# Fitting an antibody to the mixed charges of General stress protein 14

This site on the bacterial General stress protein 14 poses a problem of charge. Glutamates sit close to lysines and arginines, with nonpolar side chains scattered between them. An antibody has to offer partners to the charges it buries, keep like charges apart and still fit closely enough to exclude water.

Every structure and binding outcome here comes from computation, and none has been measured.

The target sequence is: MVKESDVCLKTLVVVAHPNLQQSRVNKRWVEELRKHSGEVTVHDLYGAYPEKVLDIGREQALLAECERLVLQFPLQWYSTPPLLKQWLDEVFTTAWLFGPGGKAVAGKELLLAVSIGGAEETYEAGGLIGYTISELTRPLQAFANQIGMTMLPHFKFHGANQAADEQIESSAERYVRHILTPELDPRIARQRMLNEMKQKMQATL

The starting antibody Fv is: VH: EVQLVESGGGLVQPGGSLRLSCAASGYDVSRYRMHWVRQAPGKGLEWVGYNIDYRLRENYNEKFKGRFTISSDKSKNTAYLQMNSLRAEDTAVYYCSRGRGVRYLSYWGQGTLVTVSS VL: DIQMTQSPSSLSASVGDRVTITCRASQAIGYVLAWYQQKPGKAPKLLIYSASNLETGVPSRFSGSGSGTDFTLTISSLQPEDFATYYCQEGVSQDLTFGQGTKVEIK

Here is the predicted structure of the unmutated complex.
């Protein structure tokens, strides 16, 4: 079996958890992902860089081979853990994205997989936090837009701090199903529907 | 086991058209990029382009843009290379190919020969 | 566009020889480089990806090195089945570019 390899498969999951081995949710998600090593590359960012010095060339080589990038992280102070921010800042250079050879990530898919300690209702209008996860992750939407990636529907798991083991198990199965679903982009699904309707109308003429 | 089998090559006159097929087995053709690579007799490899069916996207070597179209049909698990306005210099063996991801091409068909001559 | 130049275009060697083939990119491509082997009448076979990683099933006598613009494929002890044409390929962007090939022949 190919190990957690230097080969970036179709889906790259960048896991950014400062203390992955003690996370009930994020650790379990990684365990489930590793059962799909033929389609998913798991890249444990904190594990790979204990000194926080990134190998930019290697990160760019991983990104260049994947079709779908998944950022898996716990929500920390309404944002990403710091090493994920560092990774975004350092790896996605203007020269690599738009320089000679260009189009490094254009048209590729981006998806967030976020674990949230608090309950879902606190992240709604009138809730204790008062902002949705979509609102809090808007900087990542802007990032995707700027570099030409397509943002897909997020995977979210609320109540991570109090979740029962059975809920965590169920979440891991749903997570993998979500990120391995080929056609997650609702714009593509709509376009196929329109194309199919157009063909039907022409056939009946 | 992933297998790719090209067909549809043959003799065609300059200015003509030809559609090549790449029958895939062992995976769903709509889930991965399908690349086309050609090799003129005695020459090196030249990338033609790819499509990604599940994202309705295509990309071509600029040299072939406007003349060649890459597509796929999920119901037949087959990719196609439509070649129009063929020229003598398009004579080559045409391969379909797929990687585990974007560009490191792990799986290849055996190729189909296209000859463009009067 | 990125140009890939291989050297030499051909070479002759004996079984057991150490063989080195180079590939130069017209601009920096990081580690984003593959090597392929092609025998007459056959499709190419991926040997090396990301400059230095062996594809599954490739013998350990093959190795790749380099980054940036200069890359090397090495066969530490040439075997009879290694007489073939070798191609490098870059993929920094989503367009692919192959080198012109290096033919390795029996001396």
């Amino acid at each position: 079996m190919v190990k957690e390899s230097d080969v970036c498969l179709k889906t790259l999951v960048v896991v950014a958890h400062p203390n992955l081995q003690q996370s009930r949710v994020n650790k379990r998600w990684v365990e489930e992902l590793r059962k799909h090593s033929g389609e998913v590359t798991v890249h444990d960012l904190y594990g790979a860089y204990p000194e926080k010095v990134l190998d930019i060339g290697r990160e760019q080589a991983l990104l260049a081979e994947c079709e779908r990038l998944v950022l898996q992280f716990p929500l920390q102070w309404y944002s990403t853990p710091p090493l994920l921010k560092q990774w975004l800042d350092e790896v996605f250079t203007t020269a690599w994205l738009f320089g000679p050879g260009g189009k490094a990530v254009a048209g590729k898919e981006l998806l967030l997989a976020v674990s949230i300690g608090g309950a879902e209702e606190t992240y709604e209008a009138g809730g204790l936090i008062g902002y949705t996860i979509s609102e809090l992750t808007r900087p990542l939407q802007a990032f995707a837009n700027q570099i030409g990636m397509t943002m897909l529907p997020h995977f979210k798991f609320h109540g991570a701090n109090q979740a029962a083991d059975e809920q965590i198990e169920s979440s891991a199965e749903r997570y993998v199903r979500h990120i391995l679903t080929p056609e997650l982009d609702p714009r593509i699904a709509r376009q196929r529907m329109l194309n199919e309707m157009k063909q039907k109308m022409q056939a009946t003429l | 086991e992933v297998q790719l089998v090209e067909s549809g090559g043959g003799l065609v006159q300059p200015g003509g058209s030809l559609r090549l097929s790449c029958a895939a087995s062992g995976y769903d053709v709509s889930r991965y990029r399908m690349h086309w690579v050609r090799q003129a007799p005695g020459k090196g490899l030249e990338w033609v382009g790819y499509n990604i069916d599940y994202r309705l996207r295509e990309n071509y070597n600029e040299k072939f843009k406007g003349r060649f179209t890459i597509s796929s049909d999920k119901s037949k698990n087959t990719a196609y290379l439509q070649m129009n306005s063929l020229r003598a210099e398009d004579t080559a063996v045409y391969y379909c190919s797929r990687g585990r991801g974007v560009r490191y091409l792990s799986y290849w068909g055996q190729g189909t020969l296209v000859t463009v001559s009067s | 566009d990125i140009q890939m130049t291989q050297s030499p275009s051909s070479l002759s060697a004996s079984v057991g020889d150490r063989v080195t083939i180079t590939c130069r990119a017209s601009q920096a491509i990081g580690y984003v480089l593959a090597w392929y082997q092609q025998k007459p009448g056959k499709a190419p076979k991926l040997l090396i990806y990301s400059a230095s990683n062996l594809e599954t099933g490739v013998p350990s006598r093959f190795s790749g090195s380099g980054s940036g613009t200069d890359f090397t494929l090495t066969i530490s002890s040439l075997q009879p089945e290694d007489f073939a044409t070798y191609y490098c390929q870059e993929g920094v962007s989503q367009d692919l570019t192959f080198g012109q090939g290096t033919k390795v022949e029996i001396k």

Antibody residues are marked HC for the heavy chain or LC for the light chain, and numbering runs sequentially along each chain. Residues without a chain label belong to the target. Each variant is built from the incumbent, the best design so far.

## The heavy chain around E65 and E67

HC R33→F replaces a CDR-H1 arginine that forms a salt bridge with the target's E67. The variant is predicted to be a far weaker binder, so the starting design stays. The phenylalanine still touches E67, but the antibody shifts and loses some contact with E65. A likely reason is that the ring covers a carboxylate without balancing its charge.

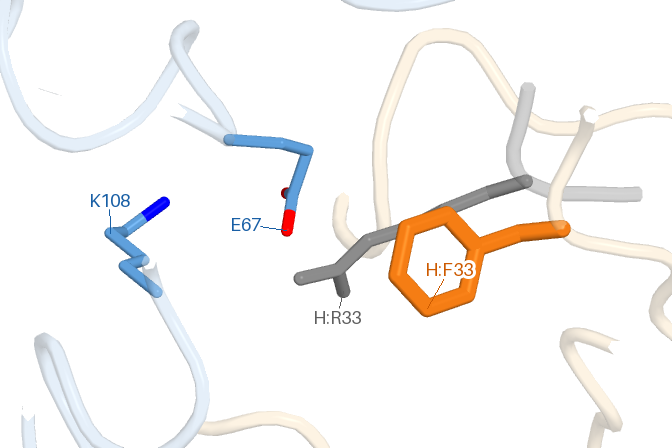
HC R33→F beside target E67 and K108, with the old side chain in gray, the new one in orange and target residues in blue. In every panel, a dashed line is a polar contact in that particular model; the text goes by what most predictions agree on, which may be fewer bonds.

HC R55→L + HC V102→S alters both sides of that patch. In CDR-H2, HC R55 pairs with E67, hydrogen-bonds to the G107 backbone and rests against E109, while HC V102 in CDR-H3 lies across E65, C66 and E67. For predicted binding, the pair is highly detrimental. No reliable complex emerges, and either the lost charge or the lost nonpolar cover could contribute.

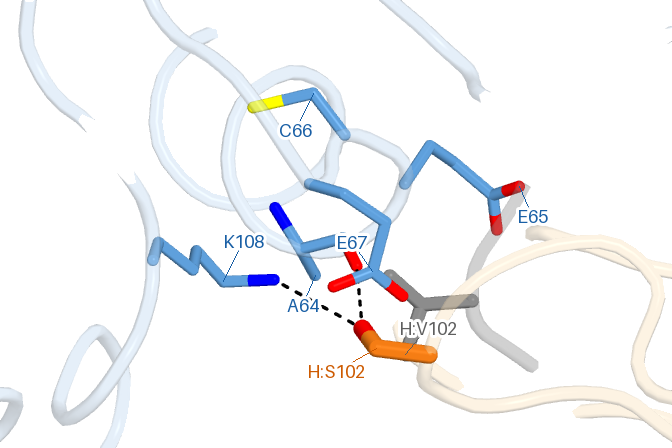
HC V102→S with target A64, E65, C66, E67 and K108.

HC R55→Q + HC R57→N swaps the same arginine, and a neighbor that touches G107, for amides. The modelled interaction is about as strong as before, and the incumbent stays. The glutamine hydrogen-bonds to E109, while the asparagine finds no lasting partner. The salt bridge from HC R55 therefore seems dispensable, at least with this polar replacement.

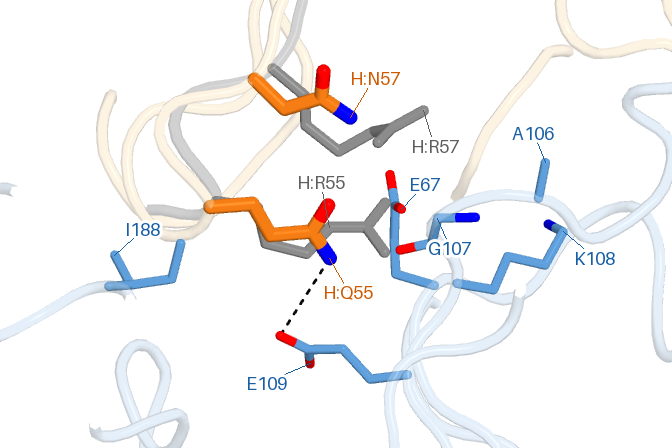
HC R55→Q + HC R57→N with target E67, A106, G107, K108, E109 and I188.

HC V102→P replaces the valine alone, whose backbone also hydrogen-bonds to E65. What follows for predicted binding is no net effect, and the valine is kept. Proline gives up that bond but covers the same residues, and LC S50 gains a hydrogen bond to E65. A compact nonpolar side chain may be what matters here.

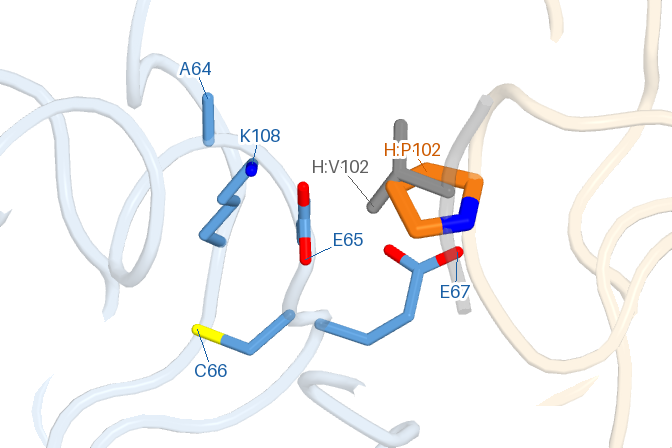
HC V102→P with target A64, E65, C66, E67 and K108.

## Along CDR-H3

HC R100→Y changes an arginine that only grazes L9, K10 and E65. This variant is expected to bind far more weakly and is dropped. It has no dependable modelled complex, and such faint contacts do not explain the loss. The arginine might support the loop's shape or complement nearby acids.

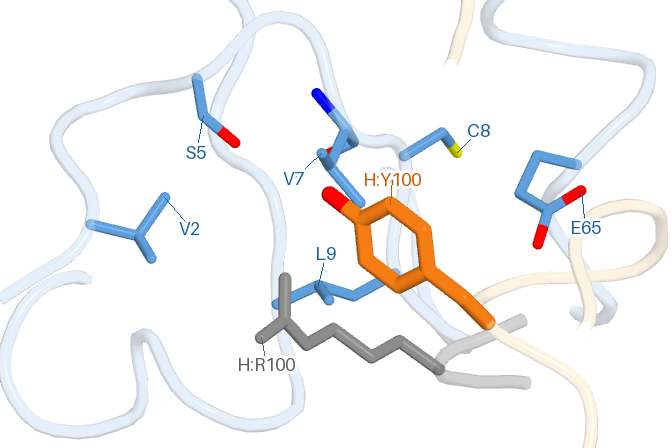
HC R100→Y, laid onto the earlier design's pose, with target V2, S5, V7, C8, L9 and E65.

HC Y104→R replaces a tyrosine resting against E65. The change is predicted to be beneficial, and the variant becomes the incumbent. The arginine also rests against E65 without a new salt bridge, so the contacts offer little explanation. Longer-range attraction to the target's acids is plausible.

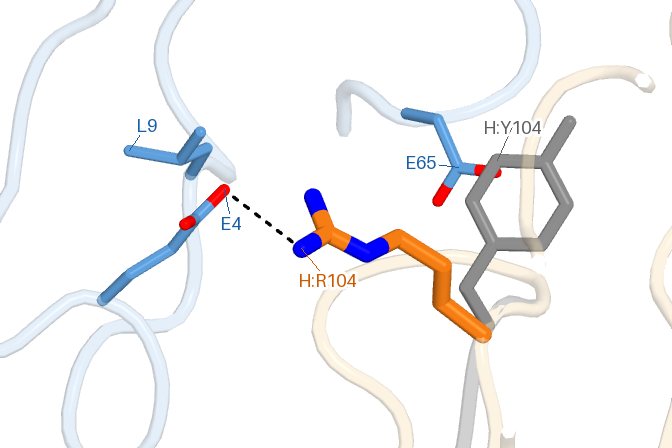
HC Y104→R with target E4, L9 and E65.

HC G101→T + HC V102→D changes adjacent residues that now lightly brush the target, the glycine at C8 and E65, the valine from A64 to E67 and at K108. Relative to the incumbent, the pair makes the predicted interaction far weaker. No convincing bound arrangement appears. Aspartate may repel E65 and E67, and threonine may restrict the loop, but their effects cannot be separated.

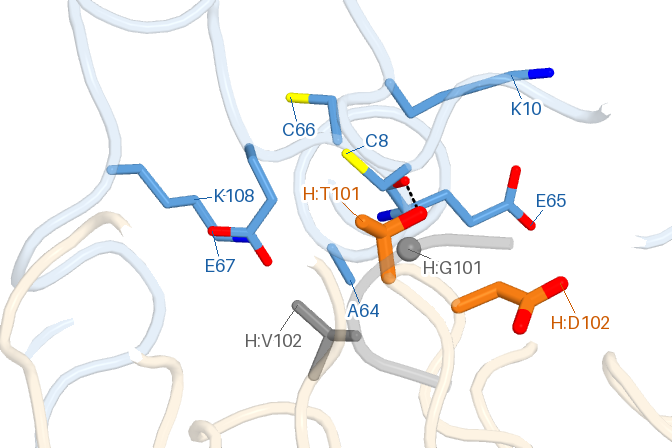
HC G101→T + HC V102→D with target C8, K10, A64, E65, C66, E67 and K108.

HC R33→F + HC G101→T combines replacement of the E67 salt-bridge partner with enlargement of that glycine. The computed result is impaired binding, and the incumbent stands. Phenylalanine touches L9 and E67, and threonine meets K10 and E65, but the antibody shifts and HC R55 also loses its bridge to E67. The added contact apparently cannot make up for the lost charge pairing.

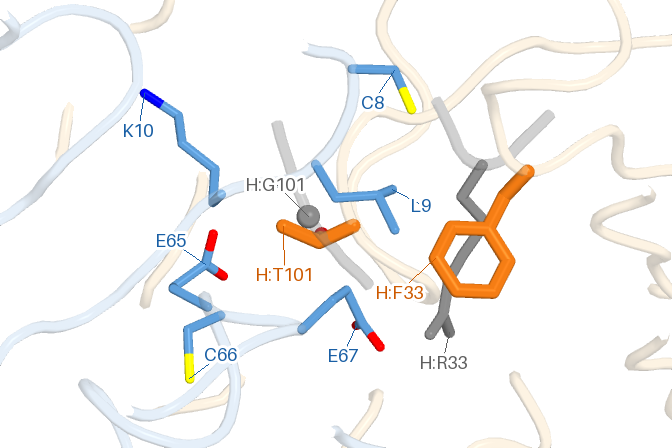
HC R33→F + HC G101→T with target C8, L9, K10, E65, C66 and E67.

## The flanks and center of the interface

HC D53→E + LC V32→M lengthens two side chains. The CDR-H2 aspartate hydrogen-bonds to R192 through its backbone, and the CDR-L1 valine touches A64. The variant is the stronger binder in the prediction, and both changes are carried forward. Glutamate keeps the backbone bond and forms a salt bridge with R192, while methionine spreads across Q60, A61, A64 and W96. Extra reach probably helps, though neither change is tested alone.

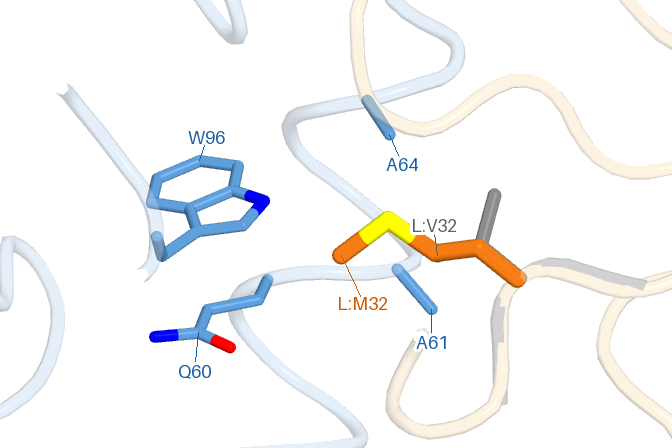
LC V32→M with target Q60, A61, A64 and W96.

HC G101→S + HC R104→Y adds a small side chain to the glycine skimming L9, K10, E65 and E67, and restores tyrosine where the arginine's backbone now bonds to E65. For modelled binding, the pair is detrimental and is set aside. Serine hydrogen-bonds to E65 and tyrosine leans against it, but HC V102 loses a backbone bond there. Undoing the earlier arginine gain could account for this, leaving serine's role uncertain.

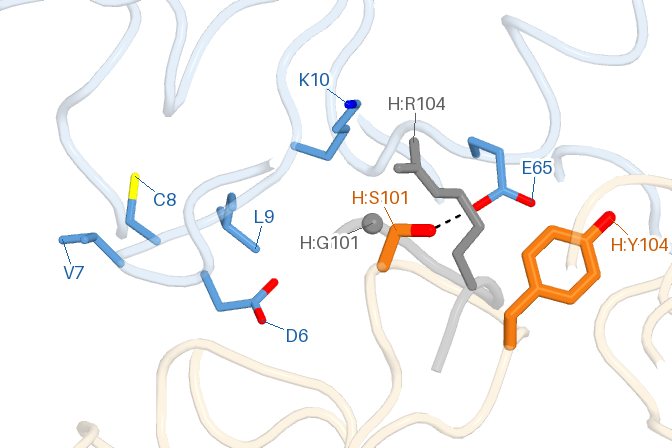
HC G101→S + HC R104→Y with target D6, V7, C8, L9, K10 and E65.

HC R33→F + HC G101→T returns on the newer incumbent, where the arginine still pairs with E67 and the glycine remains at the edge of contact. The interaction is predicted to become far weaker. The new side chains touch the same residues as last time, and HC R57 takes over from HC R55 in bridging to E67. That substitute is apparently not enough.

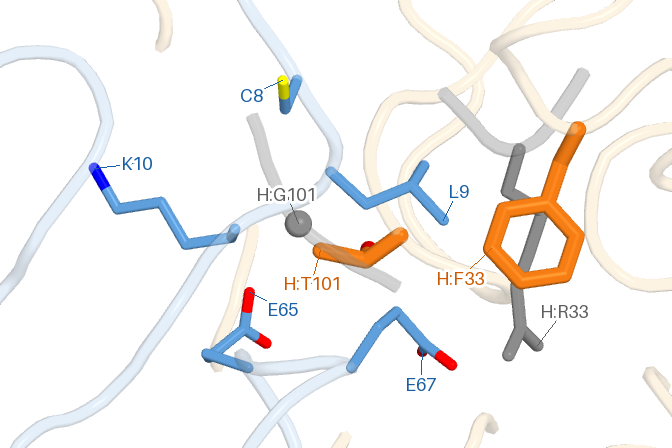
HC R33→F + HC G101→T with target C8, L9, K10, E65 and E67.

## The light chain at R58 and W96, and the heavy-chain loops

LC S52→D + LC V92→Y changes a CDR-L2 serine with no steady partner and a CDR-L3 valine that just reaches W96 and A104. What follows is a predicted enhancement, and this variant takes over as incumbent. Aspartate forms a salt bridge with R58, while tyrosine lies against W96 and hydrogen-bonds to it through its backbone. Charge pairing and aromatic contact could both contribute.

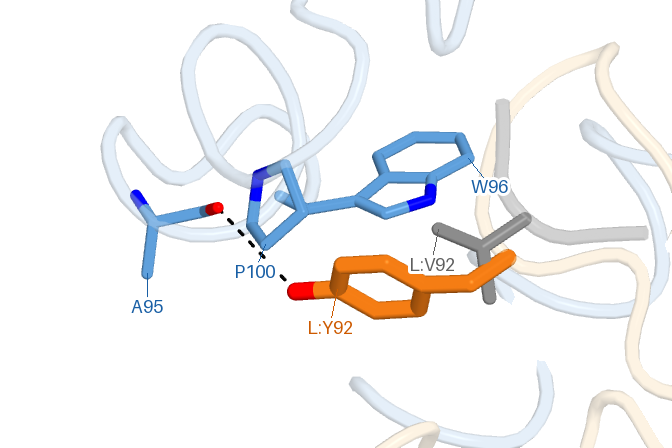
LC V92→Y with target A95, W96 and P100.

HC R55→Y + LC Y92→V removes the arginine contacting E67, G107 and E109, along with the new tyrosine at W96. The variant is computed to be a far weaker binder and is discarded. HC Y55 touches both glutamates without balancing their charge, and the valine scarcely reaches W96. Since glutamine was tolerated at HC 55, the lost charge alone is an unlikely explanation. Ring bulk there and the loss of contact with W96 are both suspects.

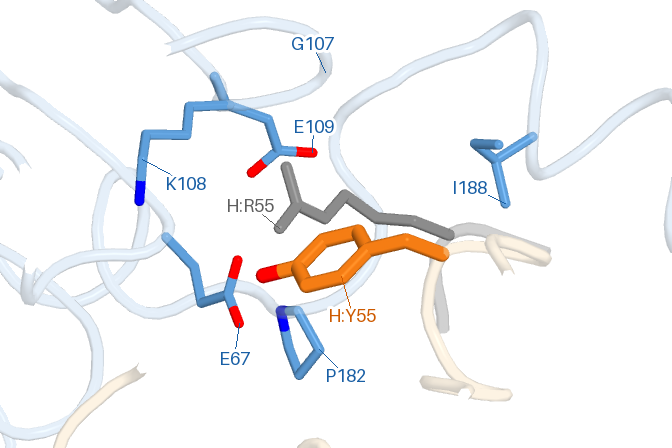
HC R55→Y with target E67, G107, K108, E109, P182 and I188.

HC Y32→P + LC D52→E replaces a CDR-H1 tyrosine that covers V7 and C8 and hydrogen-bonds to their backbone, and lengthens the partner of R58. The pair is expected to be detrimental, so the incumbent holds. Glutamate keeps the salt bridge, whereas proline has no steady contact. That makes the missing tyrosine the likelier cause.

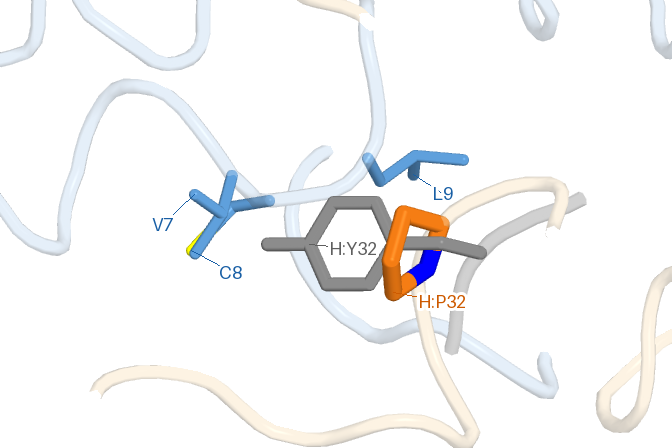
HC Y32→P with target V7, C8 and L9.

HC Y54→H shrinks a CDR-H2 ring that now sits against L9. The change weakens the modelled interaction and is not kept. Histidine still touches L9, but the backbones of HC V102 and HC R103 lose hydrogen bonds to E65. The smaller, more polar ring may seat the heavy chain less well.

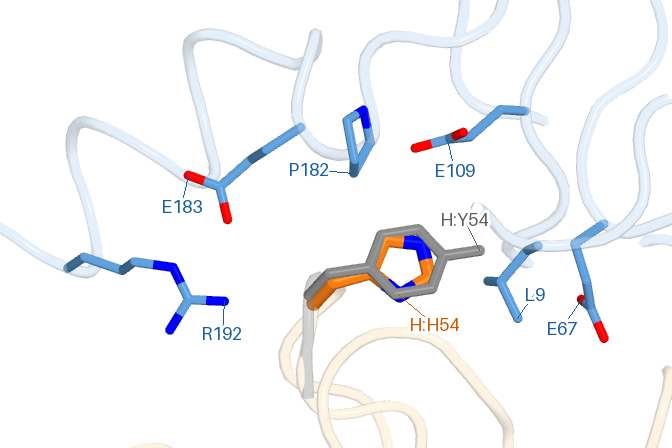
HC Y54→H with target L9, E67, E109, P182, E183 and R192.

HC G101→L + LC Y31→M changes the glycine near K10 and E65 and a CDR-L1 tyrosine lying against G57 and R58. The predicted consequence is a large impairment. Leucine contacts K10 and E65, but the neighboring backbone bonds to E65 disappear, and methionine finds no stable partner. Crowding of CDR-H3 and loss of the ring may both matter.

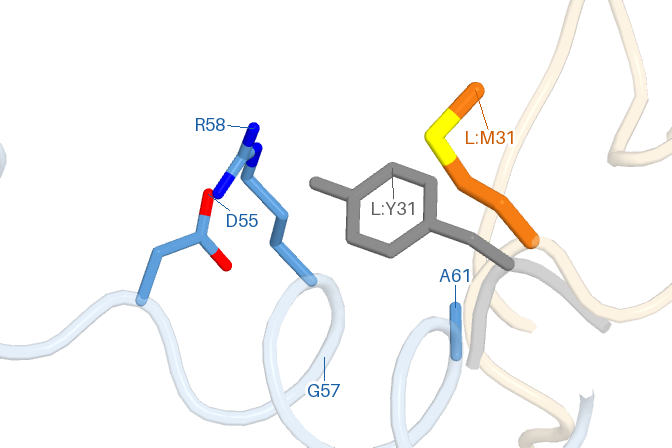
LC Y31→M with target D55, G57, R58 and A61.

## What the target wants

The best design carries HC Y104→R + HC D53→E + LC V32→M + LC S52→D + LC V92→Y. It is predicted to bind far better than the start, with a confidently modelled interface.

Its sequence is: VH: EVQLVESGGGLVQPGGSLRLSCAASGYDVSRYRMHWVRQAPGKGLEWVGYNIEYRLRENYNEKFKGRFTISSDKSKNTAYLQMNSLRAEDTAVYYCSRGRGVRRLSYWGQGTLVTVSS VL: DIQMTQSPSSLSASVGDRVTITCRASQAIGYMLAWYQQKPGKAPKLLIYSADNLETGVPSRFSGSGSGTDFTLTISSLQPEDFATYYCQEGYSQDLTFGQGTKVEIK

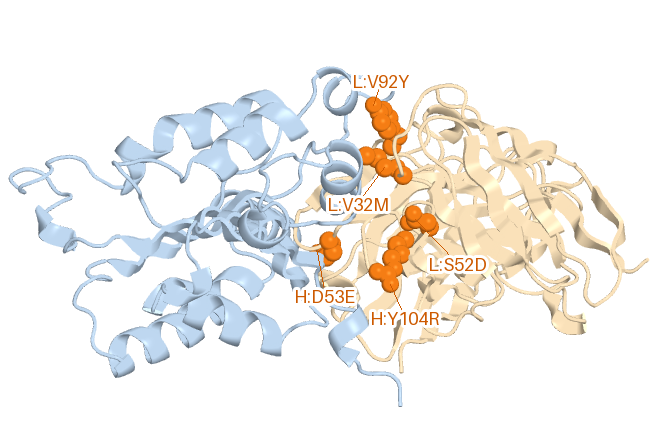
The final complex, with the target in pale blue, the antibody in pale orange and side chains that differ from the start as orange spheres.

The predictions favor a positive heavy-chain center facing E65 and E67. HC R33 and HC R103 supply salt bridges, and arginine beats tyrosine at both HC 100 and HC 104. HC 55 is more forgiving, accepting glutamine alongside asparagine at HC 57. Between the charges, HC 102 suits compact, nonpolar valine or proline. Glycine is the safest choice at HC 101, since every replacement belongs to a variant predicted to be weaker, although none is tested alone.

On the flanks, the favored designs put acids opposite arginines: HC E53 at R192 and LC D52 at R58. They cover W96 with LC M32 and LC Y92, though these four gains all arrive in pairs. They also keep tyrosines at HC 32, HC 54 and LC 31, against V7 and C8, L9, and G57 and R58 respectively.

The predictions argue against trading the central arginines for aromatic rings or giving up those tyrosines and, more tentatively, against bulk at HC 101 or an acid at HC 102. New contacts count for little when they come at the expense of charge pairing at E67 or the fit of CDR-H3 against E65.